# Shaping an antibody interface against an acyl carrier protein

The target is an acyl carrier protein from Corynebacterium, a member of the family that carries growing fatty acid chains between enzymes.

Target sequence: MAVVSPQLTLNIREIISSATGLTVDEVDPTKALTKDLGIDSLSMVDIAVRCEDAFGVRMDDGVMANLATAEDVAEFIASHATRGLPEA

The site spans the first helix, the helix bearing Arg50 and Phe55, and the last helix with its trailing tail. Our binder is an antibody Fv, numbered sequentially along each chain.

Starting binder: VH: EVQLLESGGGLVQPGGSLRLSCAASGFTLKNQYMSWVRQAPGKGLEWVSTIFDSGTVKYDAESVKGRFTISRDNSKNTLYLQMNSLRAEDTAVYYCAKYTFLGGDGDFVSVLYPWGQGTLVTVSS VL: QSALTQPRSVSGSPGQSVTISCTGTRSDVGLYDSVSWYQQHPGKAPKVIIYDDSERPSGVPDRFSGSKSGNTASLTISGLQAEDEADYYCSALEGLKTLFGGGTKVTVL

Predicted complex (target, then binder):
């Protein structure tokens, strides 16, 4: 089982909060985003776009369909984010 | 190339107001974690404020809470800091900086990059 | 004052090594997440030289190295050169707050 940074999980909860209006505390990282937190499909697309912008990853509809919780999103981002700073 | 350029610094009296701007180029500001960091003359770096969205996700240092407001205009690709009720201890060079997030293999980190070159705010009678 | 403690200054002769420590100072402050280090020459903006405790950005000489053990991060400059004379700041996130150390002035004798 991969150990995901608590900081990344917090950033994901922030992005979900930004997209949905839920408070960060309301975004329980182990709860299902759609079934348990009631996030609709339009907001799920918005979350994906915000994560793509913030972290430099690709998260198309197929990817988001396989990510049930904020923890799942965090694990995906940690595994797929770009390594190394851009050249100045 | 990615760049940040601050402007709007100057001399202001205590109790006055000033608005700083930070123009981003080489990347799109939308959905980025953006921060203001200040440095008083001869002192260290002090975090001021961070914003992710239009206002729902933002955080202020206690020393500026209620007096400073971070904001952004995505259509102008520009970050702002509205500074009100200025005090002498607010005298500093103000930098804007972007949080860049990096990862792979389950490892994830953040770092402040790029930084702007700073704009000087002097609060003096 | 700062939640992260650094020595005020360190010095060395050209070719020597110097090490700067960065330690969490309160019982509720620790270096659990990644630490970054910033170099600042007089009149210039800070520049990242180490991220993720020990990673160097492209263009940063390999004489700069970082490590972390427990609640203390360290920046080591080996083969000290005149251009390394600058202020150095450690940084970490505590939740949503950005922490900076108080800064360390490196003097090359």
């Amino acid at each position: 089982m991969a150990v995901v940074s608590p900081q990344l999980t917090l950033n994901i909860r922030e992005i979900i909060s930004s997209a949905t209006g839920l408070t960060v505390d309301e975004v329980d990282p182990t709860k299902a985003l759609t079934k348990d937190l009631g996030i609709d499909s339009l907001s799920m697309v918005d979350i994906a776009v915000r994560c793509e912008d913030a972290f430099g990853v690709r998260m198309d509809d197929g990817v988001m369909a396989n990510l049930a919780t904020a923890e799942d999103v965090a694990e995906f981002i940690a595994s797929h984010a770009t390594r190394g700073l851009p050249e100045a | 190339e990615v760049q940040l350029l601050e402007s709007g610094g100057g001399l202001v009296q205590p109790g006055g107001s000033l608005r700083l701007s930070c123009a981003a180029s080489g990347f799109t500001l939308k959905n980025q974690y953006m921060s203001w960091v200040r440095q008083a003359p001869g002192k260290g770096l002090e975090w001021v404020s961070t914003i992710f969205d239009s206002g729902t996700v933002k955080y202020d240092a206690e020393s500026v809470k209620g007096r400073f407001t971070i904001s952004r205009d995505n259509s102008k690709n520009t970050l702002y800091l509205q500074m009100n009720s200025l005090r002498a201890e607010d005298t500093a060079v103000y930098y804007c900086a972007k949080y860049t997030f990096l990862g792979g293999d389950g490892d994830f980190v953040s770092v402040l990059y790029p930084w702007g070159q700073g704009t000087l705010v002097t609060v003096s009678s | 004052q700062s939640a992260l403690t650094q020595p005020r200054s360190v010095s060395g002769s050209p070719g020597q090594s110097v090490t700067i420590s960065c330690t969490g100072t309160r019982s509720d402050v620790g270096l659990y997440d990644s630490v970054s280090w910033y170099q600042q020459h007089p009149g210039k903006a800070p520049k990242v030289i180490i991220y993720d405790d020990s990673e160097r950005p492209s263009g940063v000489p390999d004489r700069f190295s970082g490590s972390k053990s427990g609640n203390t991060a360290s920046l080591t400059i080996s083969g000290l050169q005149a251009e390394d004379e600058a202020d150095y700041y450690c940084s970490a996130l505590e939740g949503l707050k950005t922490l900076f150390g108080g800064g360390t002035k490196v003097t090359v004798l």

All structures and binding effects here are computed, and none has been tested experimentally. Each design makes swaps in the template, the best binder so far. Binder residues are marked heavy-chain or light-chain; their partners belong to the target.

## Design 1

Three swaps come together: heavy-chain Asp105Pro, light-chain Tyr51His and light-chain Pro57Leu. The CDR-H3 aspartate forms a salt bridge with target Arg83, while the framework tyrosine and CDR-L2 proline rest against Leu85.

The combination appears to impair predicted binding. The new leucine keeps the Leu85 contact, but the proline and histidine only graze Arg83. Losing a charge pair and some packing may explain this, though no swap is isolated.

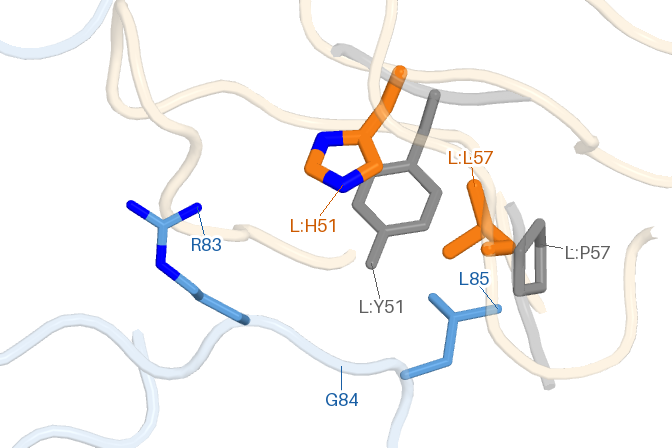
Light-chain Pro57Leu and Tyr51His near target Arg83, Gly84 and Leu85, with old side chains gray, new ones orange and target residues blue. Each close-up shows one of several predicted models, with close polar atoms joined by dashes; a bond that most other predictions lack is treated as absent in the text.

## Design 2

Heavy-chain Asp107Ser changes a CDR-H3 residue that only brushes target Ala78.

With serine in place, the binder is expected to bind worse. Serine lightly touches Ala78 and Arg83, while heavy-chain Tyr33 and Phe101 lose contacts with Asn11. The local contacts explain little; an effect on loop shape is possible.

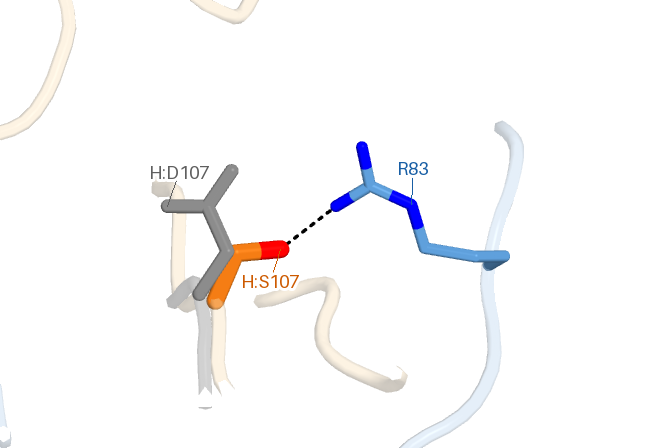
Heavy-chain Asp107Ser beside target Arg83.

## Design 3

Heavy-chain Phe101Gly removes a CDR-H3 ring that lies against target Asn11 and Phe55.

Following this swap, predicted binding is much weaker, and no reliable complex emerges. Glycine offers no side chain and loosens the backbone, so both packing and loop shape probably suffer.

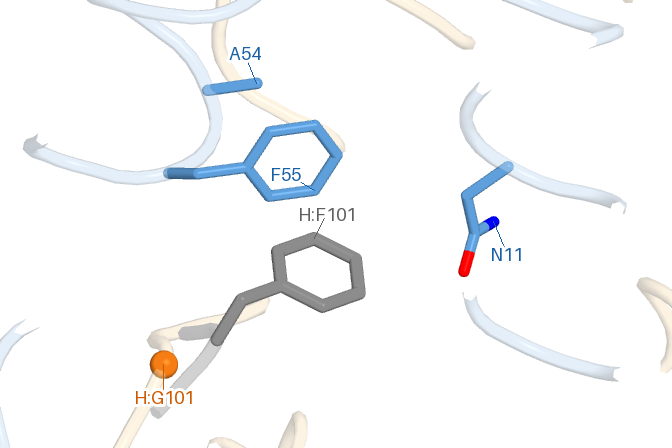
Heavy-chain Phe101Gly, overlaid on the template's pose, near target Asn11, Ala54 and Phe55.

## Design 4

Here we make heavy-chain Gly106Ala and Val111Arg, both in CDR-H3, and light-chain Tyr51Lys. The glycine skims target Val3 and Ala78; the valine and tyrosine contact Leu85.

For this binder, modeled association is strongly disfavored relative to the template, and its placement is uncertain. Two positive charges around a hydrophobic leucine are a likely problem, but the alanine could also strain the loop.

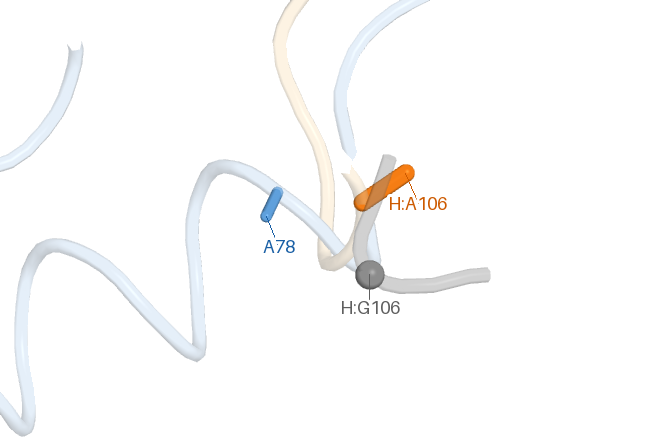
Heavy-chain Gly106Ala, overlaid on the template's pose, near target Ala78.

## Design 5

Heavy-chain Phe101Trp enlarges the ring that meets target Asn11 and Phe55.

The swap appears to impair binding in the model. Tryptophan keeps both partners and adds Leu8, yet light-chain Tyr51 leaves Leu85. Since glycine also does worse, this spot seems to suit a phenylalanine-sized group. Touching more residues need not mean fitting better.

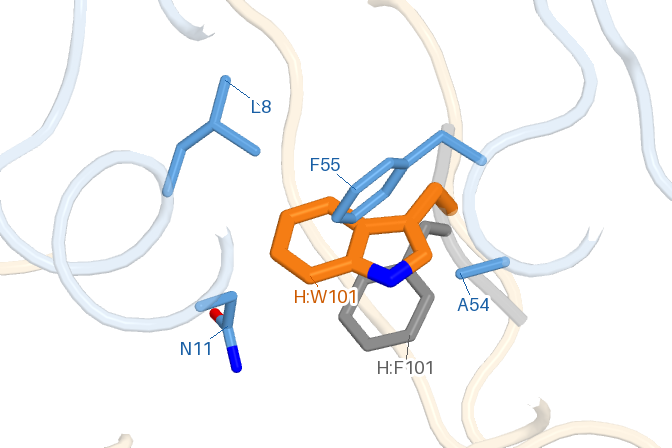
Heavy-chain Phe101Trp among target Leu8, Asn11, Ala54 and Phe55.

## Design 6

Heavy-chain Phe52Tyr adds a hydroxyl to a CDR-H2 ring sitting on target Ile15 and Ser18.

With tyrosine in place, the binder is predicted to bind better, and this becomes the template. The ring keeps its packing and now hydrogen-bonds to Arg50, while heavy-chain Tyr33 gains a bond to Asn11. The hydroxyl probably helps by reaching a polar partner beside a hydrophobic patch.

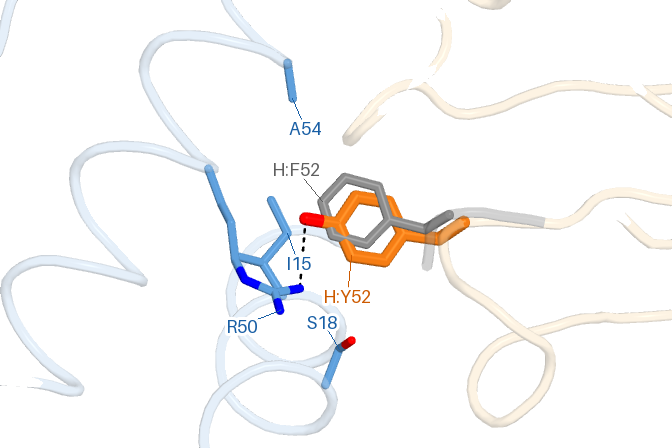
Heavy-chain Phe52Tyr with target Ile15, Ser18, Arg50 and Ala54.

## Design 7

Heavy-chain Tyr33Leu replaces a CDR-H1 residue that both contacts and hydrogen-bonds to target Asn11 and Glu14.

Following this swap, computed binding is far weaker. Leucine lies against Gln7 and Asn11 but cannot make those bonds. CDR-H2 also shifts: heavy-chain Tyr52 leaves Ile15 and Ser18, Tyr59 loses its bond to Glu14, and Asp53 approaches that like-charged glutamate. The original tyrosine seems to position its neighbors as well.

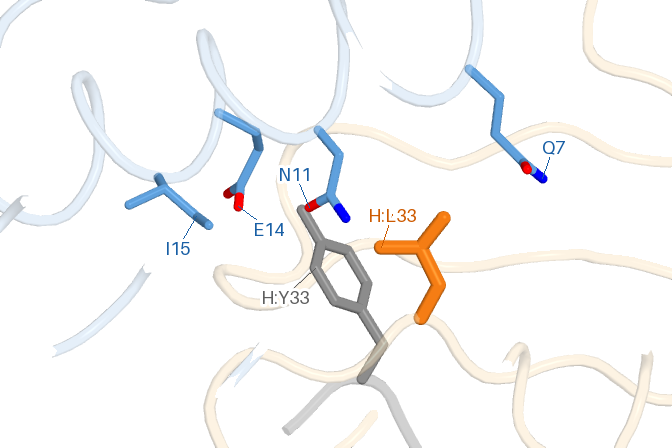
Heavy-chain Tyr33Leu with target Gln7, Asn11, Glu14 and Ile15.

## Design 8

We combine heavy-chain Tyr52Ile, Val57Phe and Asp105Pro. The tyrosine engages target Ile15, Ser18 and Arg50, the CDR-H2 valine contacts Glu14, and the aspartate now only grazes Arg83.

The model strongly disfavors this association relative to the template. Phenylalanine spreads across Glu14, Ser17, Ser18 and Val24, but isoleucine merely brushes Glu14 and proline has no lasting partner. Losing the tyrosine is a plausible cause, though the three effects are entangled.

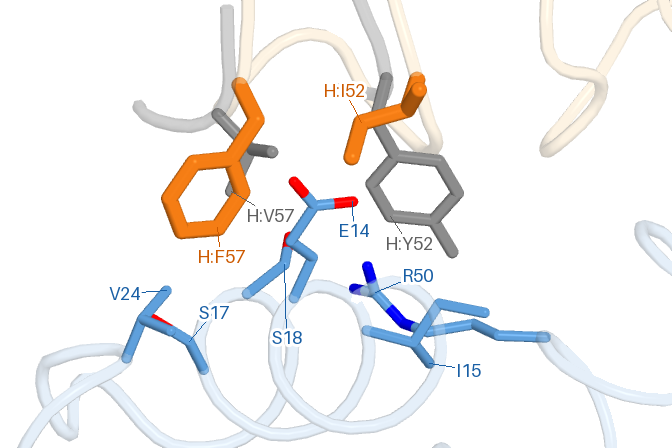
Heavy-chain Val57Phe and Tyr52Ile near target Glu14, Ile15, Ser17, Ser18, Val24 and Arg50.

## Design 9

The swaps are heavy-chain Phe101Arg and Phe108Ser, with light-chain Gly95Trp. Both CDR-H3 rings contact target Phe55, the first also meeting Asn11 and the second Leu8 and Ile77. The CDR-L3 glycine's backbone bonds to Gln7.

Together they appear to impair predicted binding severely. The antibody docks differently, with arginine bonding to the backbone of Ala19 and Thr20, and tryptophan against Met44, Val45, Asp61 and Met64. Removing both rings probably undermines the original site, although the bulky tryptophan may contribute.

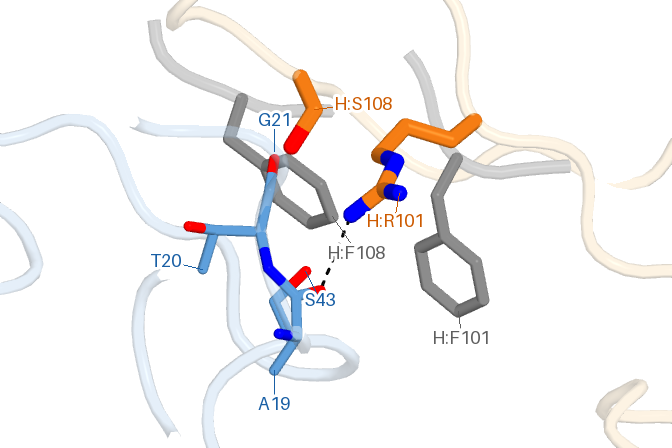
Heavy-chain Phe108Ser and Phe101Arg near target Ala19, Thr20, Gly21 and Ser43, with the template overlaid on the new pose.

## Design 10

Heavy-chain Tyr52Ser joins light-chain Asp33Glu and Leu96Asn. The tyrosine meets target Ile15, Ser18 and Arg50, the CDR-L1 aspartate hydrogen-bonds to Ser5, and the CDR-L3 leucine lies on Leu10 and Glu14.

With these in place, the binder is expected to bind much worse. All three new residues make only glancing contacts, and the bonds to Arg50 and Ser5 disappear. Serine is probably too short to replace tyrosine, but this design cannot apportion the loss.

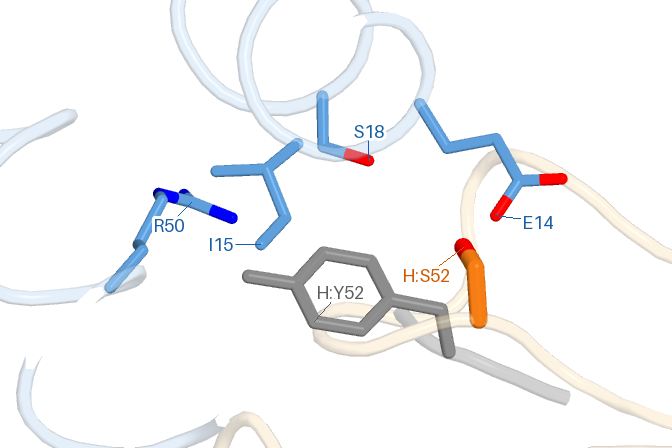
Heavy-chain Tyr52Ser near target Glu14, Ile15, Ser18 and Arg50.

## Design 11

Heavy-chain Asp105Glu lengthens the acidic side chain that skims target Arg83.

Following this swap, predicted binding is about as strong as before, and the template stays. Glutamate finds no persistent partner, suggesting that this side chain contributes little directly in the current template.

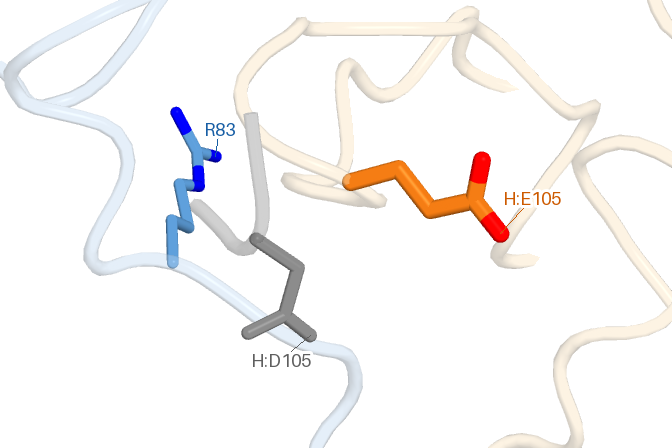
Heavy-chain Asp105Glu near target Arg83.

## Design 12

Heavy-chain Tyr52Ile now comes alone, replacing the ring that covers target Ile15 and Ser18 and bonds to Arg50.

For this binder, computed association is heavily disfavored relative to the template. Isoleucine contacts Glu14, Ile15 and Ser18, but the Arg50 bond is gone. Hydrophobic contact alone seems insufficient; the position likely needs a flat ring, preferably with a hydroxyl.

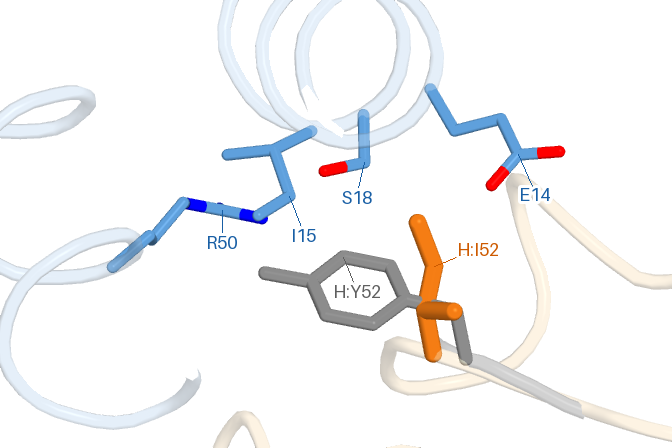
Heavy-chain Tyr52Ile with target Glu14, Ile15, Ser18 and Arg50.

## Design 13

Light-chain Leu96Asn puts an amide where leucine rests on target Leu10 and Glu14.

The swap appears to improve predicted binding, giving a new template. Asparagine only grazes those residues, but heavy-chain Gly104 and Gly106 gain backbone hydrogen bonds to Ala78. Easing contact at one edge may let CDR-H3 settle elsewhere, though the link is uncertain. This swap was also in Design 10: a poor combination can conceal a useful change.

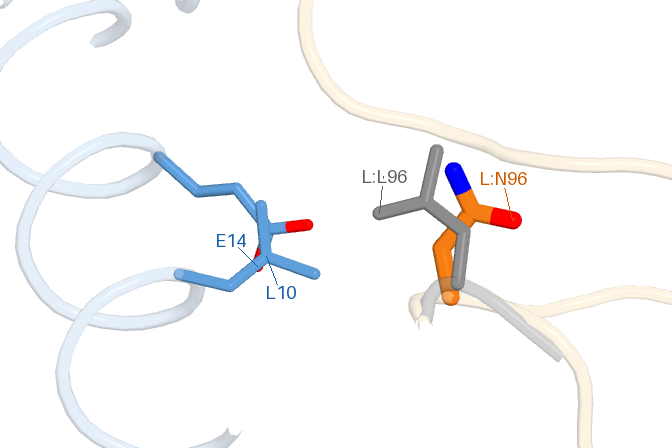
Light-chain Leu96Asn beside target Leu10 and Glu14.

## Design 14

We make heavy-chain Gly103Thr and Asp107Asn, with light-chain Glu94Lys. The CDR-H3 glycine shares a backbone hydrogen bond with target Thr82, the aspartate brushes Ala78, and the CDR-L3 glutamate has no stable partner.

With all three in place, the model expects better binding, and they enter the template. Threonine keeps the Thr82 bond, adds bonds to the backbone of Ile77 and His80, and nestles against Ile77 and Ala78. Asparagine and lysine only skim Ala78 and Gln7, respectively.

Threonine's hydroxyl and methyl seem well suited to this helix end. However, the other swaps reduce negative charge facing an acidic protein, so no single change earns the credit.

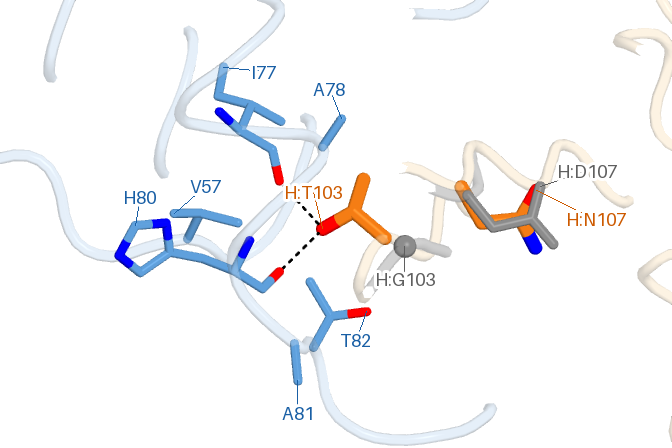
Heavy-chain Gly103Thr and Asp107Asn near target Val57, Ile77, Ala78, His80, Ala81 and Thr82.

## Design 15

The swaps are heavy-chain Gln32Tyr, Phe101Ile and Tyr113His. The CDR-H1 glutamine bonds to target Asp53's backbone, and the phenylalanine contacts Phe55. The CDR-H3 tyrosine lies along Leu85 and Pro86 and bonds to the tail's backbone.

Following these swaps, predicted binding is far weaker, with no dependable docking arrangement. Three contact points change at once, and any could be responsible.

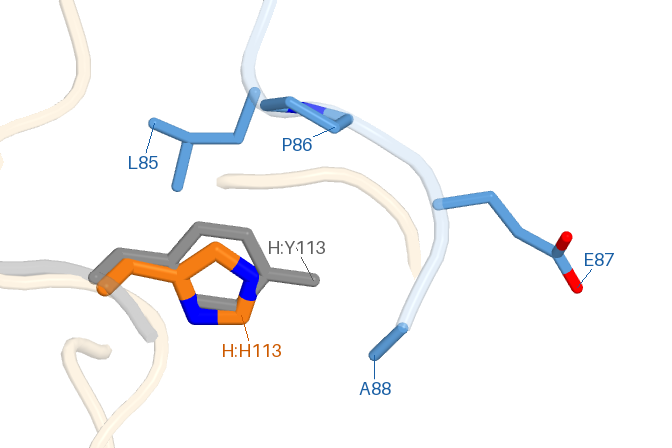
Heavy-chain Tyr113His, overlaid on the template's pose, near target Leu85, Pro86, Glu87 and Ala88.

## Design 16

We combine heavy-chain Asp53Phe, Val57Leu and Phe101Leu. The CDR-H2 aspartate hydrogen-bonds to target Ser18, the valine touches Glu14, and the phenylalanine meets Phe55.

Modeled association is strongly disfavored relative to the template, and the binder cannot be placed reliably. The result fits a need for the ring at heavy-chain 101, but giving up the aspartate's bond or enlarging the valine could also matter.

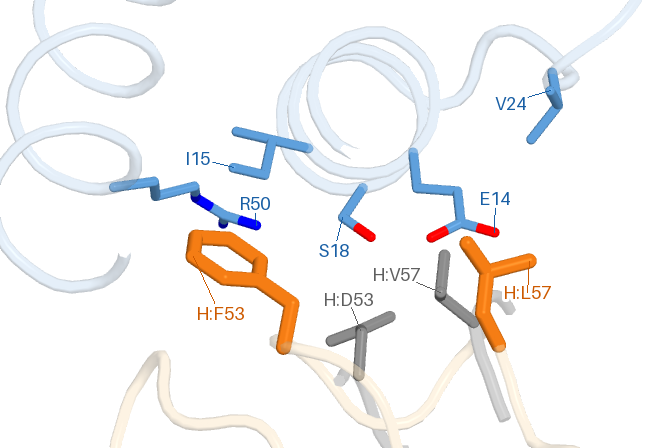
Heavy-chain Asp53Phe and Val57Leu near target Glu14, Ile15, Ser18, Val24 and Arg50.

## Design 17

Heavy-chain Phe108Ser removes a ring that contacts target Ser5, Gln7, Leu8 and Phe55.

The swap appears to impair predicted binding. Serine retains only Leu8, and heavy-chain Thr103 loses its packing on Ala78. A small polar group probably leaves this partly hydrophobic surface poorly covered.

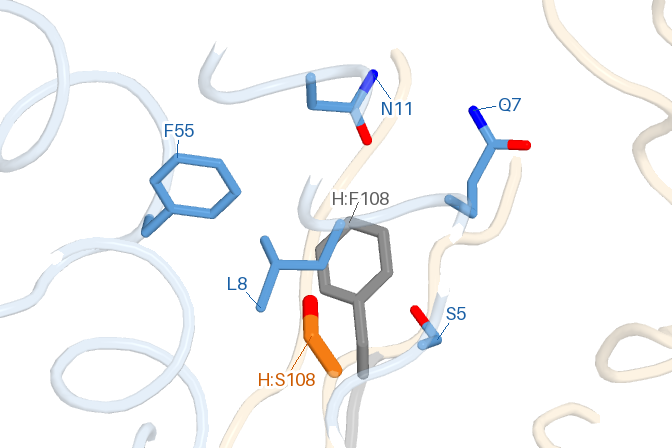
Heavy-chain Phe108Ser with target Ser5, Gln7, Leu8, Asn11 and Phe55.

## The resulting binder

The best overall is Design 14, carrying heavy-chain Phe52Tyr, Gly103Thr and Asp107Asn, and light-chain Glu94Lys and Leu96Asn. Its interface is confidently modeled, and it is predicted to bind far better than the starting antibody.

Final binder: VH: EVQLLESGGGLVQPGGSLRLSCAASGFTLKNQYMSWVRQAPGKGLEWVSTIYDSGTVKYDAESVKGRFTISRDNSKNTLYLQMNSLRAEDTAVYYCAKYTFLTGDGNFVSVLYPWGQGTLVTVSS VL: QSALTQPRSVSGSPGQSVTISCTGTRSDVGLYDSVSWYQQHPGKAPKVIIYDDSERPSGVPDRFSGSKSGNTASLTISGLQAEDEADYYCSALKGNKTLFGGGTKVTVL

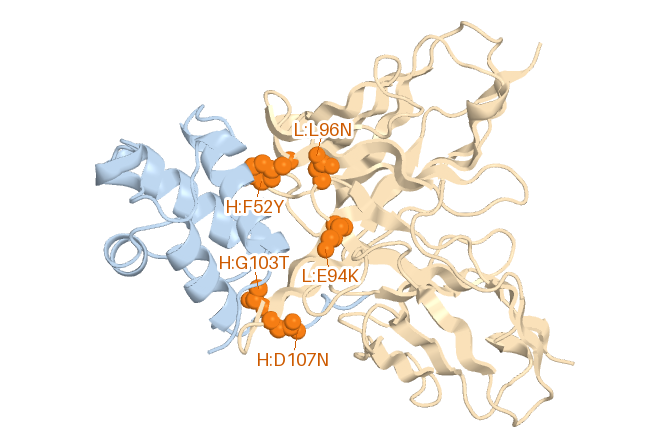
The final complex, with the target pale blue, the binder pale orange and side chains that differ from the start as orange spheres.

## What this target wants

The predictions favor aromatic residues at four heavy-chain positions. Phe101 and Phe108 cover target Phe55 and its surroundings. Tyr33 hydrogen-bonds to Asn11 and Glu14, while Tyr52 covers Ile15 and Ser18 and reaches Arg50.

They also favor a CDR-H3 that hydrogen-bonds to the target's backbone around the end of the last helix. Heavy-chain Thr103 fits there, though it was tested only alongside heavy-chain Asn107 and light-chain Lys94. At light-chain 96, asparagine is preferred to leucine, and heavy-chain 105 accepts either acidic residue.

The models argue against shrinking the four aromatics, enlarging heavy-chain 101 to tryptophan, or placing serine at heavy-chain 107. More tentatively, they favor keeping uncharged, hydrophobic side chains around target Leu85.